# Editing a minibinder against a pithovirus CHRD domain-containing protein

The target is a CHRD domain-containing protein from pithoviruses.

Target sequence: MGTVTSMQPGADPDPSPTTPAGIMSLILNGDDLYWQISFYDLSSDAISVTLNRHGDPVFDLGSNSNQPTLPIKSPIIGGGNLSQRLIDKLLGGKLTLNIGTTLAPKGELVTVICRGDVFKLDKRKCERSCKRRHRHHSE

Starting minibinder: QEEEEEAAERREMLRFLRMMKRDVEEEMEEEAANPGRDPRRRRKFLRALKKMLENIEREIREVEEEMAA

Every structure and binding effect described here comes from computation, not experiment.

## Round 1: V24N + E27M + K50R

What happens when two edits in the binder's first helix join one in its second?

Result: V24N + E27M + K50R scores far above the starting design and becomes the current lead.

Binder Val24 only grazes the target's Gln36 and Ile77, whereas Asn24 hydrogen-bonds to Gln36. Met27 gives up Glu27's hydrogen bond to target Asn66 but rests against both Asn66 and Ile77. Position 50 has no lasting target contact as either lysine or arginine. An amide partner for Gln36 and a nonpolar neighbor for Ile77 both make chemical sense, though neither edit is tested alone.

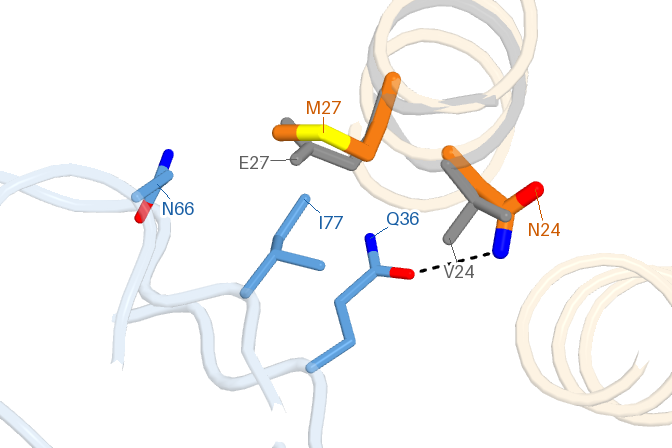
V24N and E27M beside target Gln36, Asn66 and Ile77, with old side chains in gray, new ones in orange and target residues in blue. In every panel, a dashed line is a polar contact in that particular model; the discussion ignores those that don't recur across predictions.

## Round 2: D23W

How does tryptophan fare in place of Asp23 on the binder's first helix?

Result: D23W is predicted to destabilize the complex severely, and the current lead stays.

Asp23 lies against Pro75 in a target loop. Aromatic rings often stack well with proline, but this variant has no reliable modelled binding position. The indole may be too bulky, or the aspartate may contribute something its contact does not reveal.

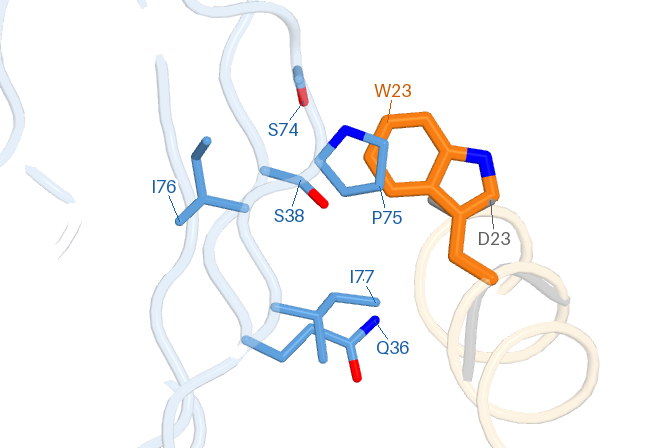
D23W overlaid on the earlier design's pose, near target Gln36, Ser38, Pro75 and Ile77.

## Round 3: D23H + F45L

What about histidine at binder position 23, paired with leucine at 45?

Result: D23H + F45L scores far below the current lead and is dropped.

Besides replacing Asp23 next to target Pro75, this removes the second helix's Phe45 ring, which covers the target's Tyr34, Ile77 and Gly78. Leucine offers less flat surface for that patch. The variant's placement is too uncertain to read new contacts, and either edit could be responsible.

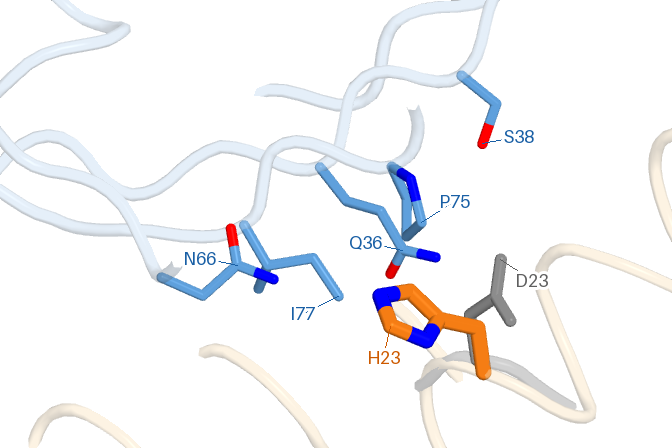
D23H overlaid on the earlier design's pose, near target Gln36, Asn66, Pro75 and Ile77.

## Round 4: A48R + R58N

How does the second helix respond to gaining one arginine and losing another?

Result: A48R + R58N is predicted to weaken binding greatly, so neither edit is kept.

Binder Ala48 sits against target Tyr34. Arg48 keeps that contact and reaches Gly79, while position 58 stays clear of the target. The binder shifts, adding first-helix contacts with the target's Ser38, Tyr40 and Pro75. Meanwhile its Lys44, Phe45 and Lys51 part from target Asp32, Tyr34 and Ile27, respectively. A long side chain in alanine's small space plausibly forces the move, though A48R is not isolated.

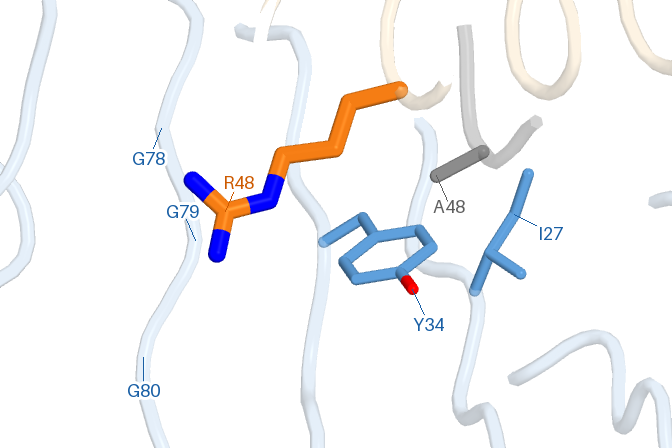
A48R beside target Ile27, Tyr34 and Gly79.

## Round 5: E12K + D23A + E59F

What follows from replacing three of the binder's acidic residues?

Result: E12K + D23A + E59F lands far below the current lead, which stands.

In the lead's first helix, Glu12 hydrogen-bonds to target Tyr40 and Asp23 meets target Pro75. Glu59, on the second helix, has no persistent partner. Lysine cannot accept a hydrogen bond as glutamate does, and alanine offers Pro75 less surface. No dependable arrangement emerges, so the cause remains open. Still, this change at 23 shrinks the side chain, so bulk there cannot explain every setback.

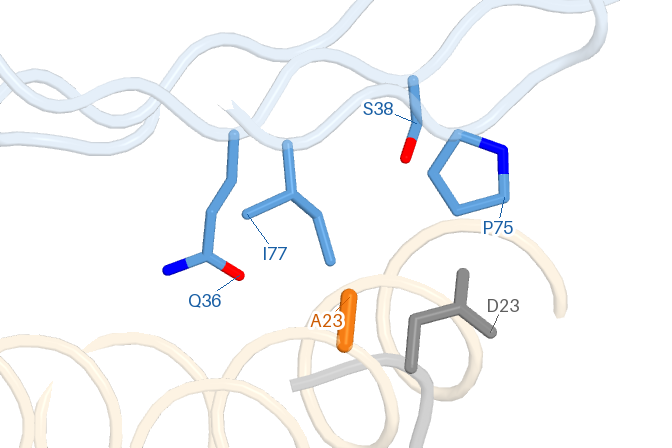
D23A near target Gln36, Ser38, Pro75 and Ile77.

## Round 6: K44V

What does valine do in place of Lys44 on the binder's second helix?

Result: K44V is predicted to weaken binding sharply and is set aside.

Lys44 forms a salt bridge with target Asp32. The short, uncharged valine touches target Tyr34 instead. Because this edit comes alone, it suggests that the charge pair is worth much more than a little extra nonpolar contact.

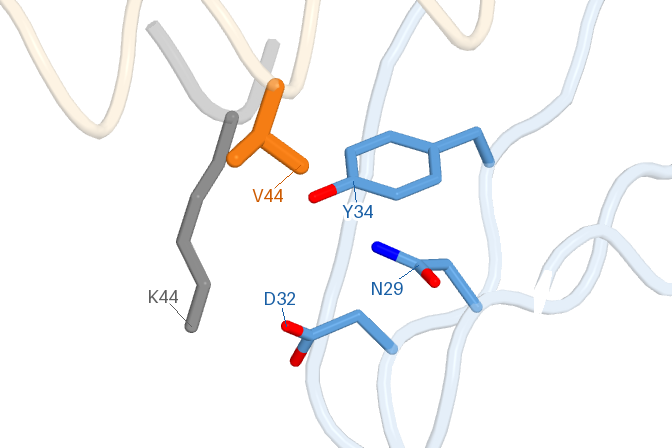
K44V with target Asn29, Asp32 and Tyr34.

## Round 7: L49I

Does it matter which isomer occupies binder position 49?

Result: L49I scores far below the current lead, so leucine stays.

Leu49, on the second helix, only brushes target Ile77, and Ile49 meets it more fully. Binder Met52 and Asn55 also gain contacts, with target Gln36 and Phe119 respectively. These additions do not explain the drop. Isoleucine branches closer to the backbone and may suit this helix position less well.

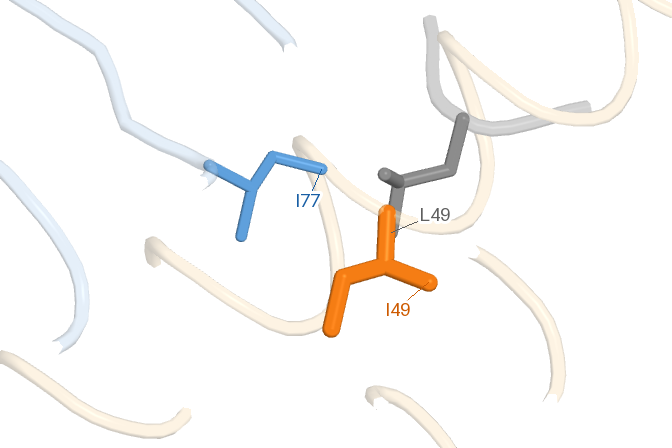
L49I next to target Ile77.

## Round 8: M20Q + E59L

What if binder position 20 turns polar while 59 turns nonpolar?

Result: With M20Q + E59L, the complex is predicted to be heavily destabilized, and the current lead is unchanged.

Met20, on the first helix, nestles against the target's Ile23 and Gln36 and makes a backbone hydrogen bond with Gln36. Glu59 has no regular target contact to lose. Glutamine's amide beside Ile23 is a reasonable suspect, but the variant cannot be placed with confidence and the edits are not separated.

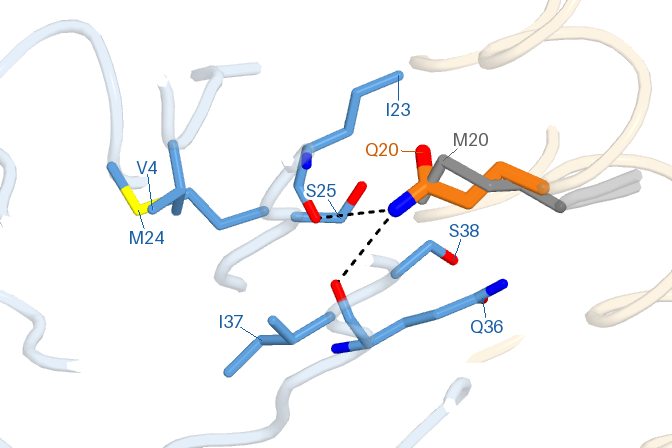
M20Q among target Val4, Ile23, Gln36 and Ser38.

## Round 9: M20L

How does leucine compare with methionine at that same binder position?

Result: M20L also scores far below the current lead, and Met20 remains.

Leu20 keeps the contacts with target Ile23 and Gln36, including the backbone hydrogen bond, so the contacts leave the loss unexplained. Being nonpolar is apparently not enough. Methionine's flexible, unbranched chain may fit these target strands in a way that leucine cannot.

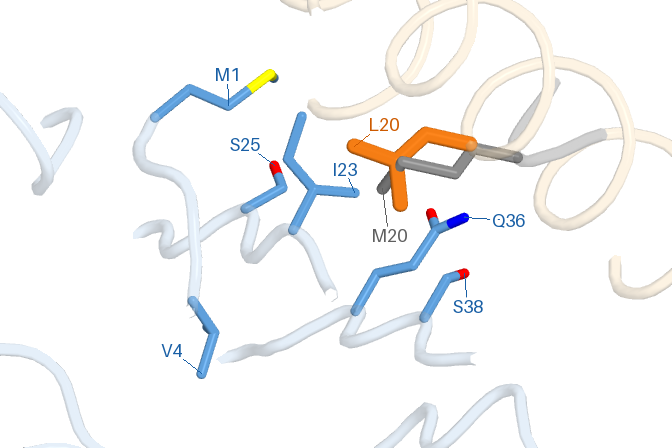
M20L among target Val4, Ile23, Gln36 and Ser38.

## Round 10: K51Q + M52I

What comes of editing two neighbors on the binder's second helix?

Result: K51Q + M52I is predicted to strengthen binding, and this variant takes over as the current lead.

Gln51 touches the same target residues as Lys51: Ile27, Phe119 and Leu121. Ile52 retains Met52's contacts with target Ile27 and Trp35 while trading Tyr34 for Gln36. Removing a charge beside a hydrophobic patch could help, as could a more rigid side chain at 52. The credit belongs to the pair.

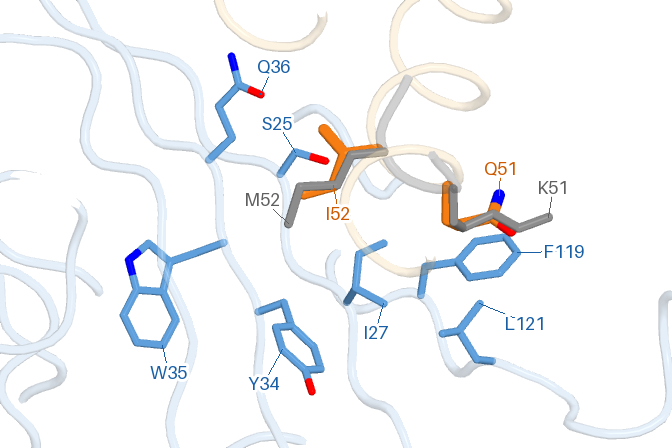
K51Q and M52I facing target Ile27, Tyr34, Trp35, Gln36, Phe119 and Leu121.

## Round 11: I52W

What happens with tryptophan at binder position 52?

Result: I52W is predicted to destabilize the complex profoundly, so Ile52 is retained.

Ile52 fits against the target's strand residues Ile27, Trp35 and Gln36. With tryptophan, no convincing bound arrangement is found. A site that accepts methionine and isoleucine probably lacks room for a rigid double ring.

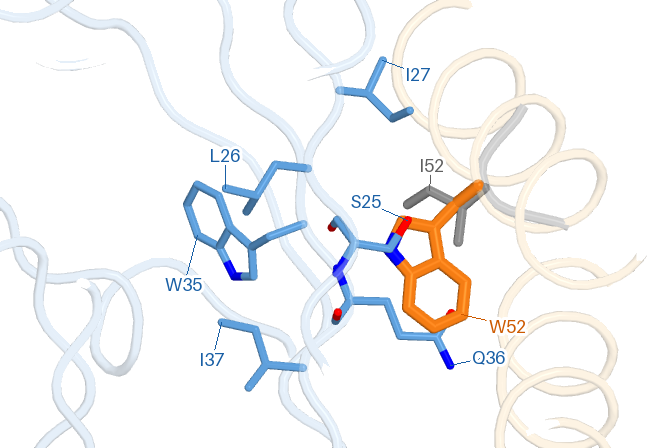
I52W overlaid on the earlier design's pose, near target Ser25, Ile27, Trp35 and Gln36.

## Round 12: M13R + F16W

How do larger side chains perform at positions 13 and 16 of the binder's first helix?

Result: M13R + F16W scores about level with the current lead and is not adopted.

Arg13 exchanges Met13's contact with target Ile23 for a hydrogen bond to the backbone of target Val4. Trp16 keeps Phe16's target partners, Ile23, Ser38 and Tyr40, and spreads onto Ala21, Gly22 and Phe39. Elsewhere, the binder gains contact with target Val4 and Phe119, while its Met20 leaves target Ser38 and its Ile52 leaves target Trp35. The gains and losses may cancel.

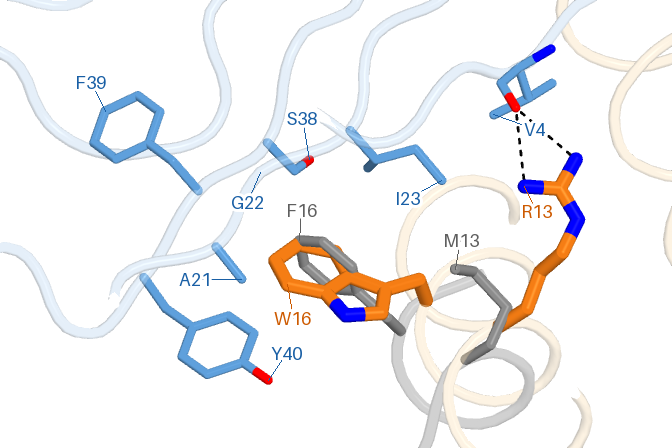
M13R and F16W with target Val4, Ala21, Ile23, Ser38, Phe39 and Tyr40.

## Round 13: M13A + D23L + I52A

What is the effect of alanines at binder positions 13 and 52, plus leucine at 23?

Result: M13A + D23L + I52A falls far below the current lead and is discarded.

The alanines cut back side chains that meet the target: Met13 at Ile23, and Ile52 at Ile27, Trp35 and Gln36. Leucine replaces the aspartate beside target Pro75. Lost packing may matter, but the modelled complex is too uncertain to blame any one edit.

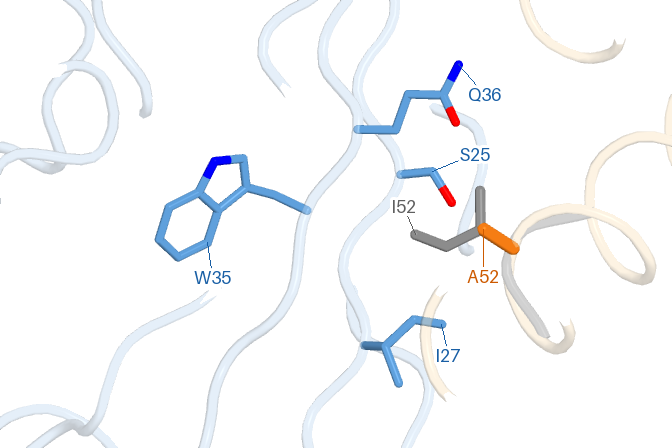
I52A overlaid on the earlier design's pose, near target Ser25, Ile27, Trp35 and Gln36.

## Round 14: R47A

What does trimming Arg47 on the binder's second helix do?

Result: R47A is predicted to leave binding essentially unchanged, and the current lead keeps its arginine.

Arg47 leans on Leu121 in a target loop, which alanine only just reaches. That contact seems to contribute little. Unlike Lys44, this positive residue has no salt bridge with the target to lose.

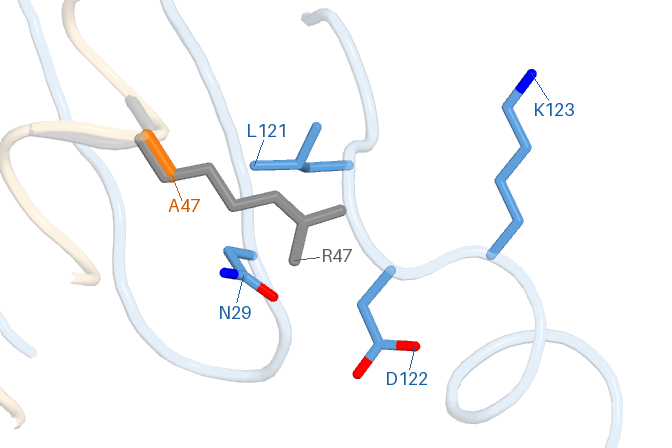
R47A near target Asn29, Leu121, Asp122 and Lys123.

## Round 15: F45Y + I52G + I56P

How does the binder's second helix take tyrosine, glycine and proline together?

Result: F45Y + I52G + I56P is predicted to weaken binding drastically, and none of it carries forward.

Tyrosine adds a hydroxyl to the ring covering target Tyr34, Ile77 and Gly78. Glycine removes the side chain facing target Ile27, Trp35 and Gln36. Proline replaces Ile56, which skims target Val4 and Gln36. No trustworthy placement results. Glycine and proline both tend to disrupt helices, so this says little about tyrosine at 45.

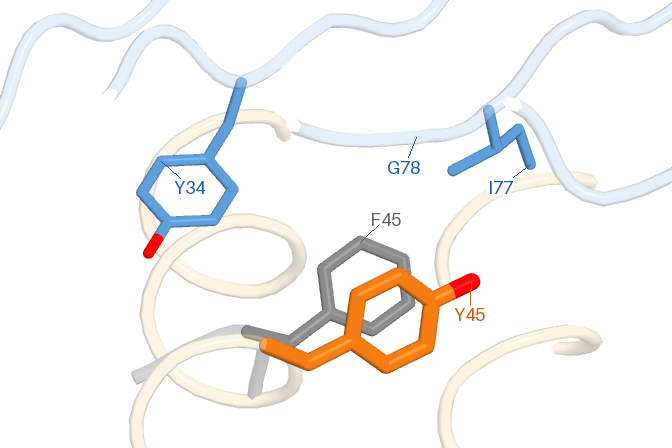
F45Y overlaid on the earlier design's pose, beside target Tyr34, Ile77 and Gly78.

## Round 16: F16R

What happens when arginine replaces Phe16 on the binder's first helix?

Result: F16R scores above the current lead and replaces it.

Phe16 touches the target's Ile23, Ser38 and Tyr40. Arg16 gives up the first two, stays against Tyr40 and forms a salt bridge with Asp41 in the adjoining loop. As the only edit, it earns the credit, probably through that charge pair. Tryptophan, tried alongside M13R, covered more surface here without a net gain.

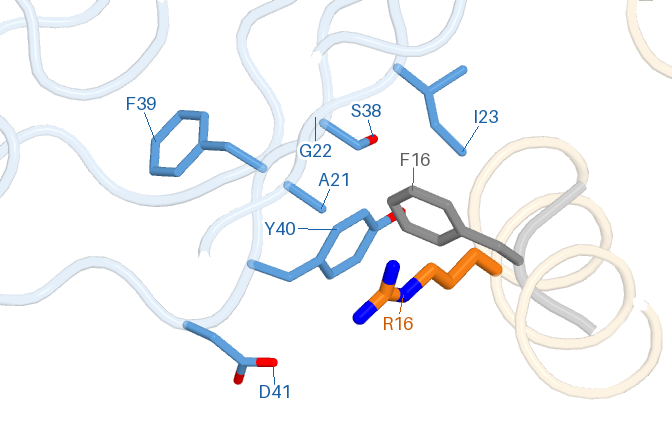
F16R with target Ile23, Ser38, Tyr40 and Asp41.

## What this target wants from a binder

The best design overall carries F16R + V24N + E27M + K50R + K51Q + M52I. It scores far above the start, and its interface is predicted with confidence.

Final sequence: QEEEEEAAERREMLRRLRMMKRDNEEMMEEEAANPGRDPRRRRKFLRALRQILENIEREIREVEEEMAA

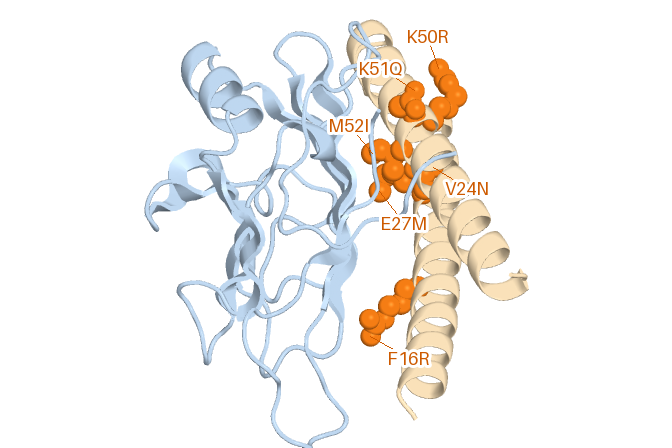
The final complex, with the target in pale blue, the binder in pale orange and side chains that differ from the start as orange spheres.

The predictions favor two helices lying across the target's strands, with positive side chains meeting its aspartates: binder Arg16 at Asp41, and Lys44 at Asp32. Single edits support both.

On the first helix, they favor flexible Met20 against target Ile23 and Gln36, Asn24 hydrogen-bonding to Gln36, and Met27 beside Asn66 and Ile77. Asp23 is best left next to target Pro75: every variant replacing it fares much worse, though only tryptophan is tested alone.

On the second helix, they favor aromatic Phe45 and small Ala48 at target Tyr34, leucine at 49, neutral Gln51 beside the target's Ile27, Phe119 and Leu121, and a medium-sized hydrophobic residue such as isoleucine at 52. Arg47 appears dispensable. The evidence for positions 24, 27, 45, 48 and 51, and for isoleucine over methionine at 52, comes from combined edits.

The predictions argue against tryptophan at 23 or 52, removing the charge at 44 and, less directly, glycine or proline within the second helix. Even conservative swaps need care, since M20L and L49I keep or add contacts yet are predicted to weaken binding greatly.